The target was an RNase H type-1 domain-containing protein from unclassified Candidatus Omnitrophota.

Target sequence: MKNKRVEIYIDGGSRGNPGPAGIGVVILDERGKKIKDIAKYIGETTNNIAEYNALLYGLEEALIIRADEILINMDSELVAKQLSGDYRVKDSNIKPLFERALNMLKSFKGFEIKHIKREKNKEADKLVNKAINLASLI

Starting nanobody, numbered sequentially: EVQLVESGGGLVQPGGSLRLSCAASGFNFFIASMSWVRQAPGKGLEWIGRIENNNSVKYNPSLQSLVTISRDNSKNTLYLQMNSLRAEDTATYYCARHTLESGGLDYWGQGTTVTVSS

In silico complex, binder last:
Amino acid sequence: MKNKRVEIYIDGGSRGNPGPAGIGVVILDERGKKIKDIAKYIGETTNNIAEYNALLYGLEEALIIRADEILINMDSELVAKQLSGDYRVKDSNIKPLFERALNMLKSFKGFEIKHIKREKNKEADKLVNKAINLASLI
Amino acid sequence: EVQLVESGGGLVQPGGSLRLSCAASGFNFFIASMSWVRQAPGKGLEWIGRIENNNSVKYNPSLQSLVTISRDNSKNTLYLQMNSLRAEDTATYYCARHTLESGGLDYWGQGTTVTVSS
């Protein structure tokens, strides 16, 4: 199914820093109807690595469904400001993820990054918790 | 440090054309949405248009026939082409960056002054 424009909500988080971590991705079509969500356990890592992994999973899925234009919503100020270039990326574990995200963004005909309030990112947050909770039962 | 530096302003005769440039540094220009805004002497701010990273532009309808906004992401430069200039186009012209948060413009250049006069 091809969608010319999609809206993506991403969230990543860990329980502990580092700790068990997951990502949540919600993808909406241009009418606001959910096309897909992703809840994935990513092992033990930091909050910031989890946030970047959520971004990368969201971008990869947008490419898989062949979206032309994307709007990405995130509640991480750090990630948003690192992407904008207002904050410098110094961490050697973050820098490769940051560079991959920038390169993937260049693949779209157009994109927008929005930094949103946490209360507007609840579904992605629930997917993070779902991913971590399911991993703890195994 | 975010910097936006406009250039290309000056004196131009009515009916003339002028191209303004805005050099951007200190941020990832290709991520940002950008606007041109102007302020005529003694007047309020007037939004000219917003350009996205893919060169899609939304214009102020009252100015759309007079201006063209473009950008070169490889040169970190925003442009404003103005044609058929009139005396009422005399203003200071600013480039500005849109915030990633909801709403407005978070960084502005110092502006470049365009004077349309015989």

All structures and binding effects here were predicted by computation rather than measured.

## N28Y/L100V

The N28Y/L100V mutant scored below the starting sequence. In the binder, N28 of CDR1 had hydrogen-bonded to the backbone of target L83 and S84, while L100 of CDR3 had rested against target A80 and I113. The mutant could not be placed reliably, so contacts did not reveal which swap was responsible.

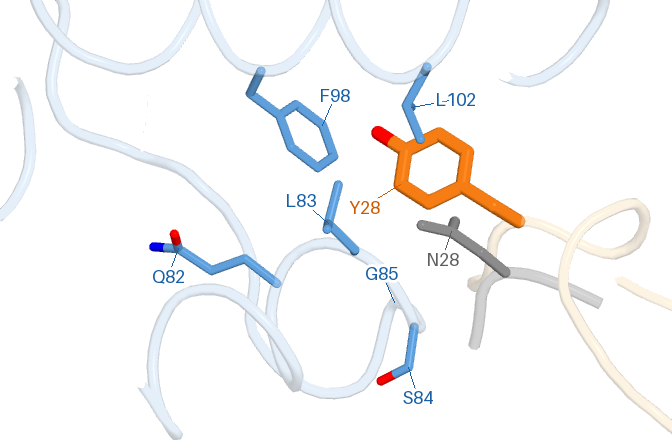
N28Y near target L83, S84 and G85, with the old side chain gray, the new one orange and target residues blue. Throughout, dashed lines are the polar contacts of just the one model drawn; some don't hold up in repeat predictions, and the text doesn't count them.

## N54Q/R97K

With N54Q/R97K, the modelled interaction got weaker. Binder N54 in CDR2 had touched target G110, and R97 in CDR3 had formed a salt bridge with target D86. Both swaps preserved chemical character but altered reach, which may have mattered, although no dependable binding mode emerged to show it.

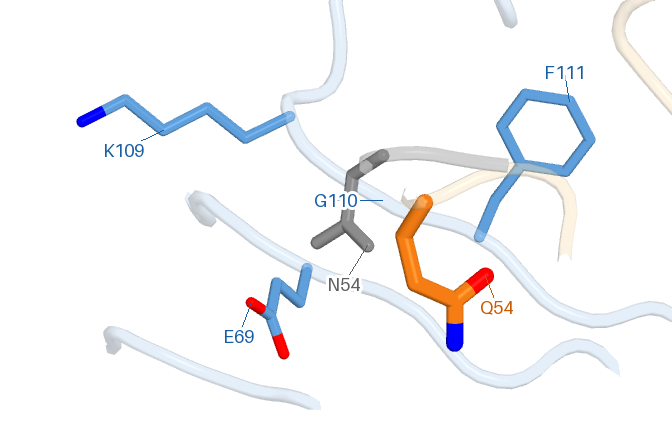
N54Q near target E69, K109 and G110.

## N53F/L100Y

N53F/L100Y came out behind in the prediction. Phenylalanine could not supply the side-chain hydrogen bond from binder N53 to the backbone of target F111, and tyrosine may have been too bulky beside target A80 and I113. The mutant's placement was uncertain, leaving both explanations tentative.

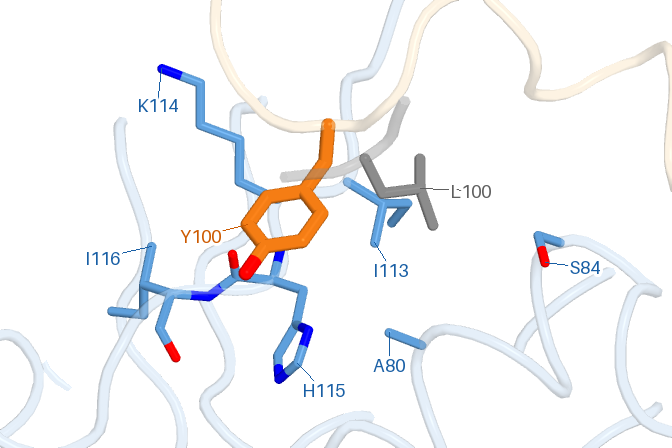
L100Y laid onto the earlier design's pose, near target A80, I113 and H115.

## I31T

The single swap I31T scored below the parent sequence, still the starting nanobody. Binder I31 had lain against target F111. No trustworthy complex resulted, but threonine's hydroxyl plausibly fitted poorly in these hydrophobic surroundings.

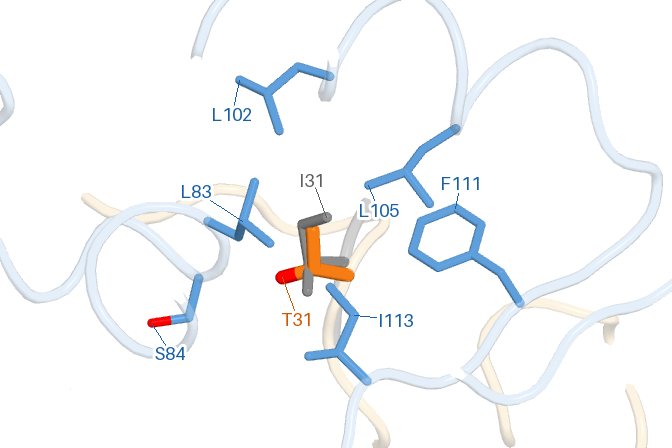
I31T near target L83, F111 and I113.

## I31P

I31P also weakened the modelled interaction, and left the binder's position unresolved. Proline is nonpolar, but its ring restricts the backbone and may have distorted the loop that had held binder I31 against target F111.

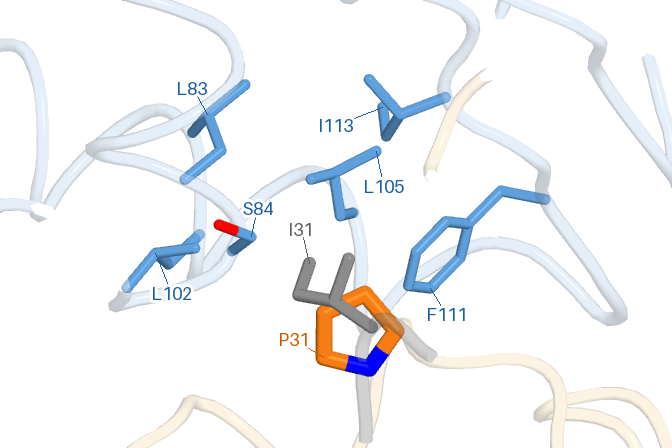
I31P laid onto the earlier design's pose, near target L83 and F111.

## L100M

L100M came out ahead in the prediction and became the parent sequence. Like leucine, binder M100 touched target A80 and I113 and shared a backbone hydrogen bond with H115, but it also reached S84. The longer, flexible side chain probably covered more of this surface while staying hydrophobic.

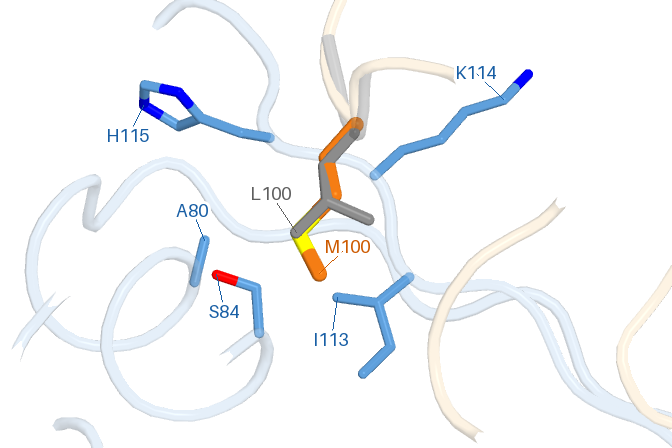
L100M near target A80, S84, I113 and H115.

## I31V/A32M

Adding I31V/A32M strengthened the modelled interaction, and both swaps were carried forward. In the parent sequence, binder I31 had contacted target F111 and I113; the smaller V31 met L83 instead. Binder A32 had made no consistent contact, whereas M32 extended to target S84. CDR1 may thus have fitted the end of the target helix more closely, though neither swap was tested alone.

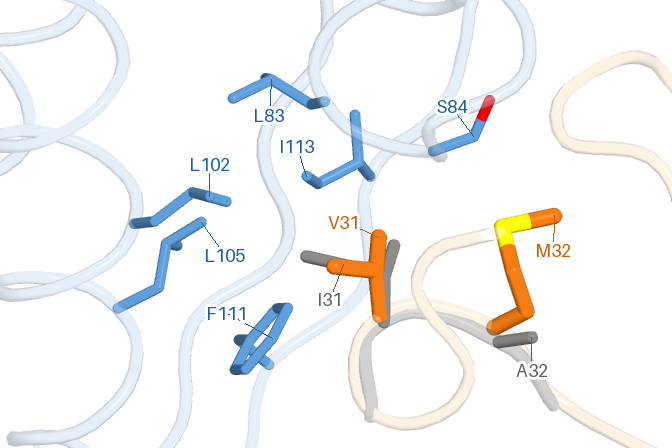
I31V/A32M near target L83, S84 and F111.

## M100D

M100D scored far below the parent sequence. A short, charged side chain replaced the binder methionine that had spanned target A80, S84 and I113. No reliable arrangement was found, but the cost of burying a carboxylate against this largely nonpolar patch was a likely cause.

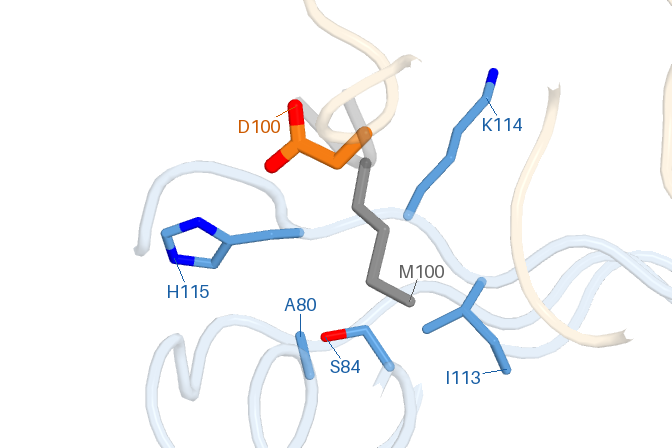
M100D near target A80, S84 and I113.

## S33F/E52R

The S33F/E52R mutant scored above the parent sequence and replaced it. Binder S33 had lacked a steady partner, while F33 lay against target E112. Binder E52 had sat near that same negatively charged residue; R52 instead formed a salt bridge with target E69, despite approaching the positive R5.

The binder gave up the salt bridge from its R50 to target E112 and the contact of its N54 with target G110. Added packing, better charge matching or both apparently outweighed these losses.

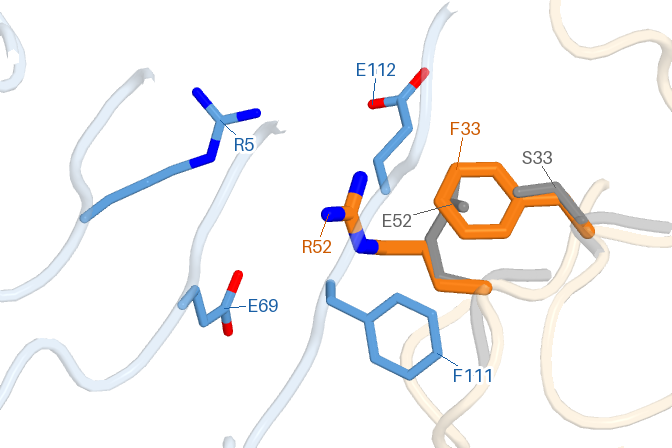
S33F/E52R near target R5, E69 and E112.

## E101S

E101S scored about level with the parent sequence and was not kept. Binder E101 had touched and hydrogen-bonded to target H115, which serine only grazed. Glutamate had also been close to target E77, so relief of repulsion may have offset the lost bond.

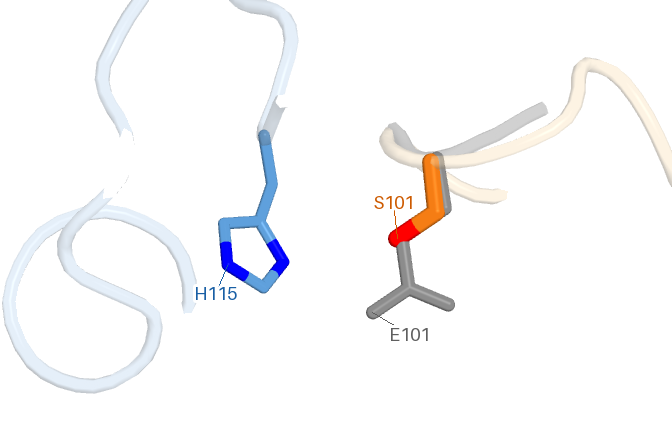
E101S beside target H115.

## N28T/F33Y

N28T/F33Y came out behind in the prediction. Binder T28 kept the hydrogen bonds to the backbone of target L83 and S84 and also bonded to G85. Binder Y33 stayed against target E112 while touching F111 and hydrogen-bonding to its backbone. These added contacts did not explain the decline.

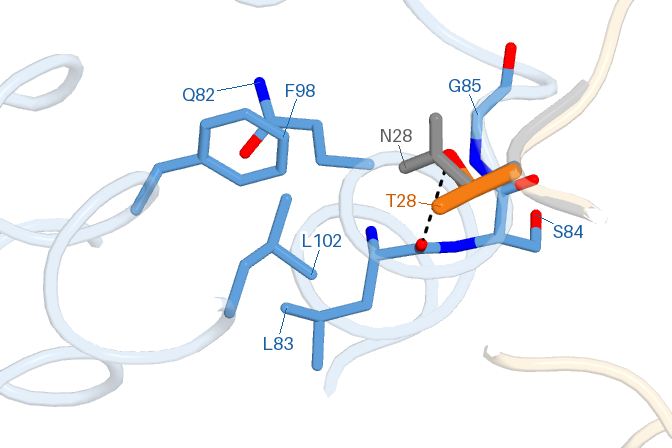
N28T near target L83, S84 and G85.

## N28I/R97K

The modelled interaction got much weaker with N28I/R97K. Binder I28 kept its backbone bond to target S84 and touched G85 and F98, but lost the side-chain hydrogen bond to L83. Binder K97 hardly reached target D86, so that salt bridge disappeared, and the binder's acidic D106 now lay near D86. Contact with target L83 also passed from binder V31 to M100.

Losing the polar anchors was a plausible cause. R97K had now appeared in two weaker mutants, but never alone, so its share remained unknown.

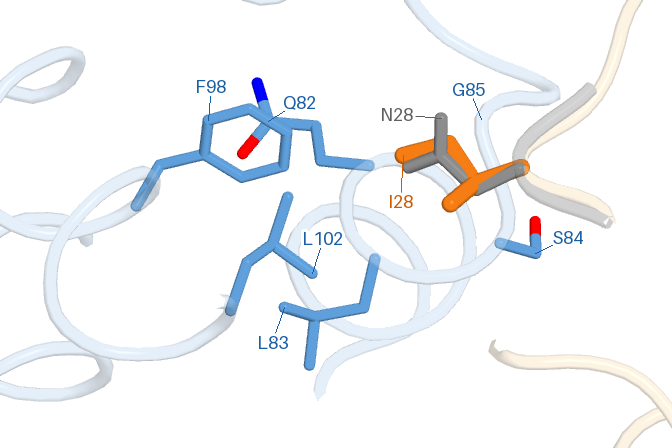
N28I near target L83, S84, G85 and F98.

## R52E/N53T

R52E/N53T scored below the parent sequence. Restoring glutamate at binder position 52 removed the salt bridge to target E69 and left no lasting contact there, while T53 engaged target F111 much as asparagine had. Binder N54 moved its hydrogen bond from the backbone of target K109 to E69, and binder V31 left target L83. The charge reversal seemed the likelier cause, though it was not isolated.

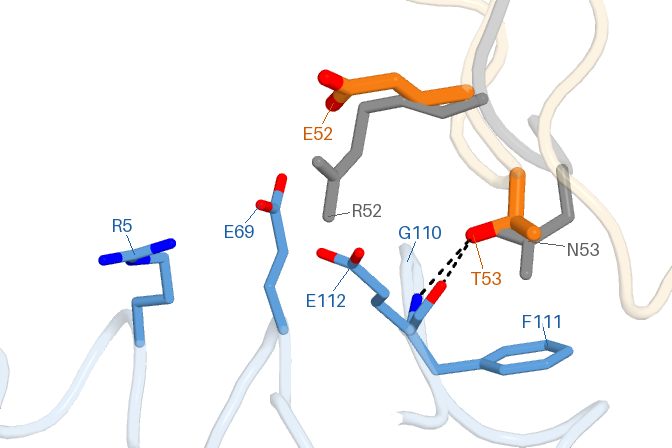
R52E/N53T near target R5, E69 and F111.

## V31F/M100V

V31F/M100V came out far behind in the prediction. In the parent sequence, binder V31 had nestled against target L83, S84 and F111; the larger F31 kept F111 but traded the others for L105. Binder V100 retained only the backbone bond to target H115, losing A80, S84 and I113. Too much bulk at 31, too little reach at 100, or both could have accounted for the drop.

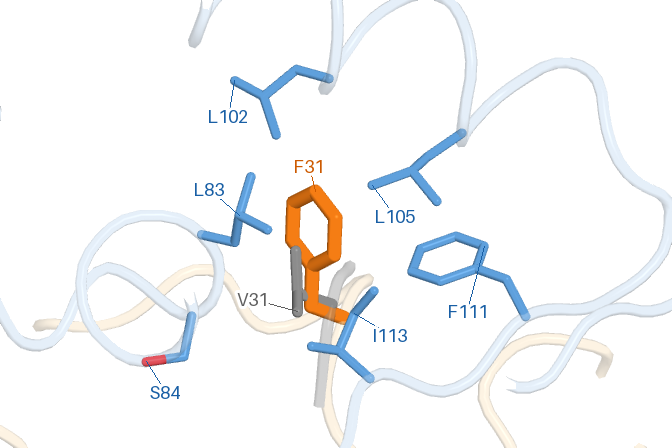
V31F near target L83, S84, L105 and F111.

## M100L

The reversion M100L left the modelled interaction essentially unchanged, and methionine stayed. Binder L100 kept target A80, I113 and the H115 backbone bond but lost S84, while binder N54 regained target G110. Methionine's earlier advantage seemed to depend on context, perhaps because binder V31 and M32 now also covered S84.

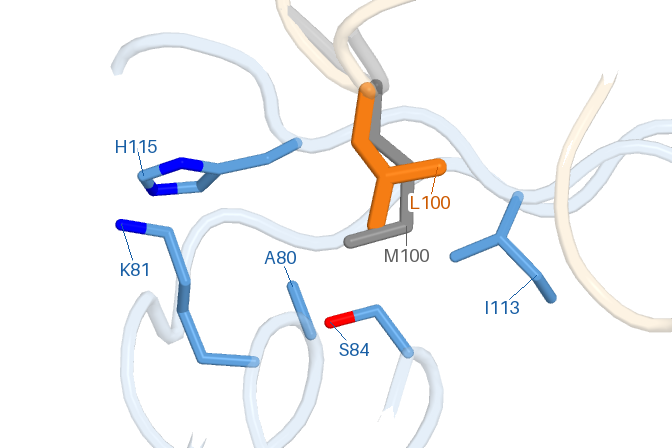
M100L near target A80, S84 and I113.

## The final design

The best design carried I31V/A32M/S33F/E52R/L100M. It scored far above the starting nanobody, and its interface was predicted with confidence.

Final sequence: EVQLVESGGGLVQPGGSLRLSCAASGFNFFVMFMSWVRQAPGKGLEWIGRIRNNNSVKYNPSLQSLVTISRDNSKNTLYLQMNSLRAEDTATYYCARHTMESGGLDYWGQGTTVTVSS

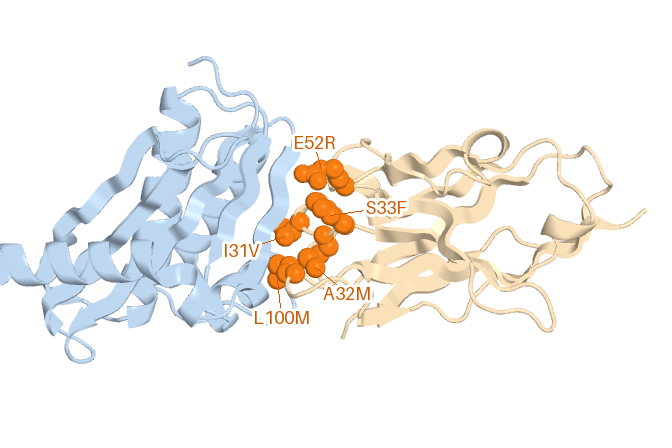
The final complex, with the target pale blue, the binder pale orange and side chains that differ from the start as orange spheres.

## What the predictions favored

The predictions favored hydrophobic coverage of target A80, L83, S84, F111 and I113. On the binder, that meant methionine or leucine at 100 and a compact valine at 31 paired with methionine at 32. Binder F30, never varied, lay against target K106 and F111.

Around this patch, the preferred binder combined F33 against target E112 with a positive R52 facing target E69. It retained N28 and N53 for hydrogen bonds to the target backbone, and R97 for the salt bridge to target D86, although these were only varied alongside other swaps. Binder position 101 accepted glutamate or serine.

The clearest things to avoid in the binder were aspartate at 100 and threonine or proline at 31. Paired swaps also cast doubt on valine or tyrosine at 100, phenylalanine at 31, lysine at 97 and replacements for N28. Extra hydrogen bonds alone did not guarantee stronger predicted binding.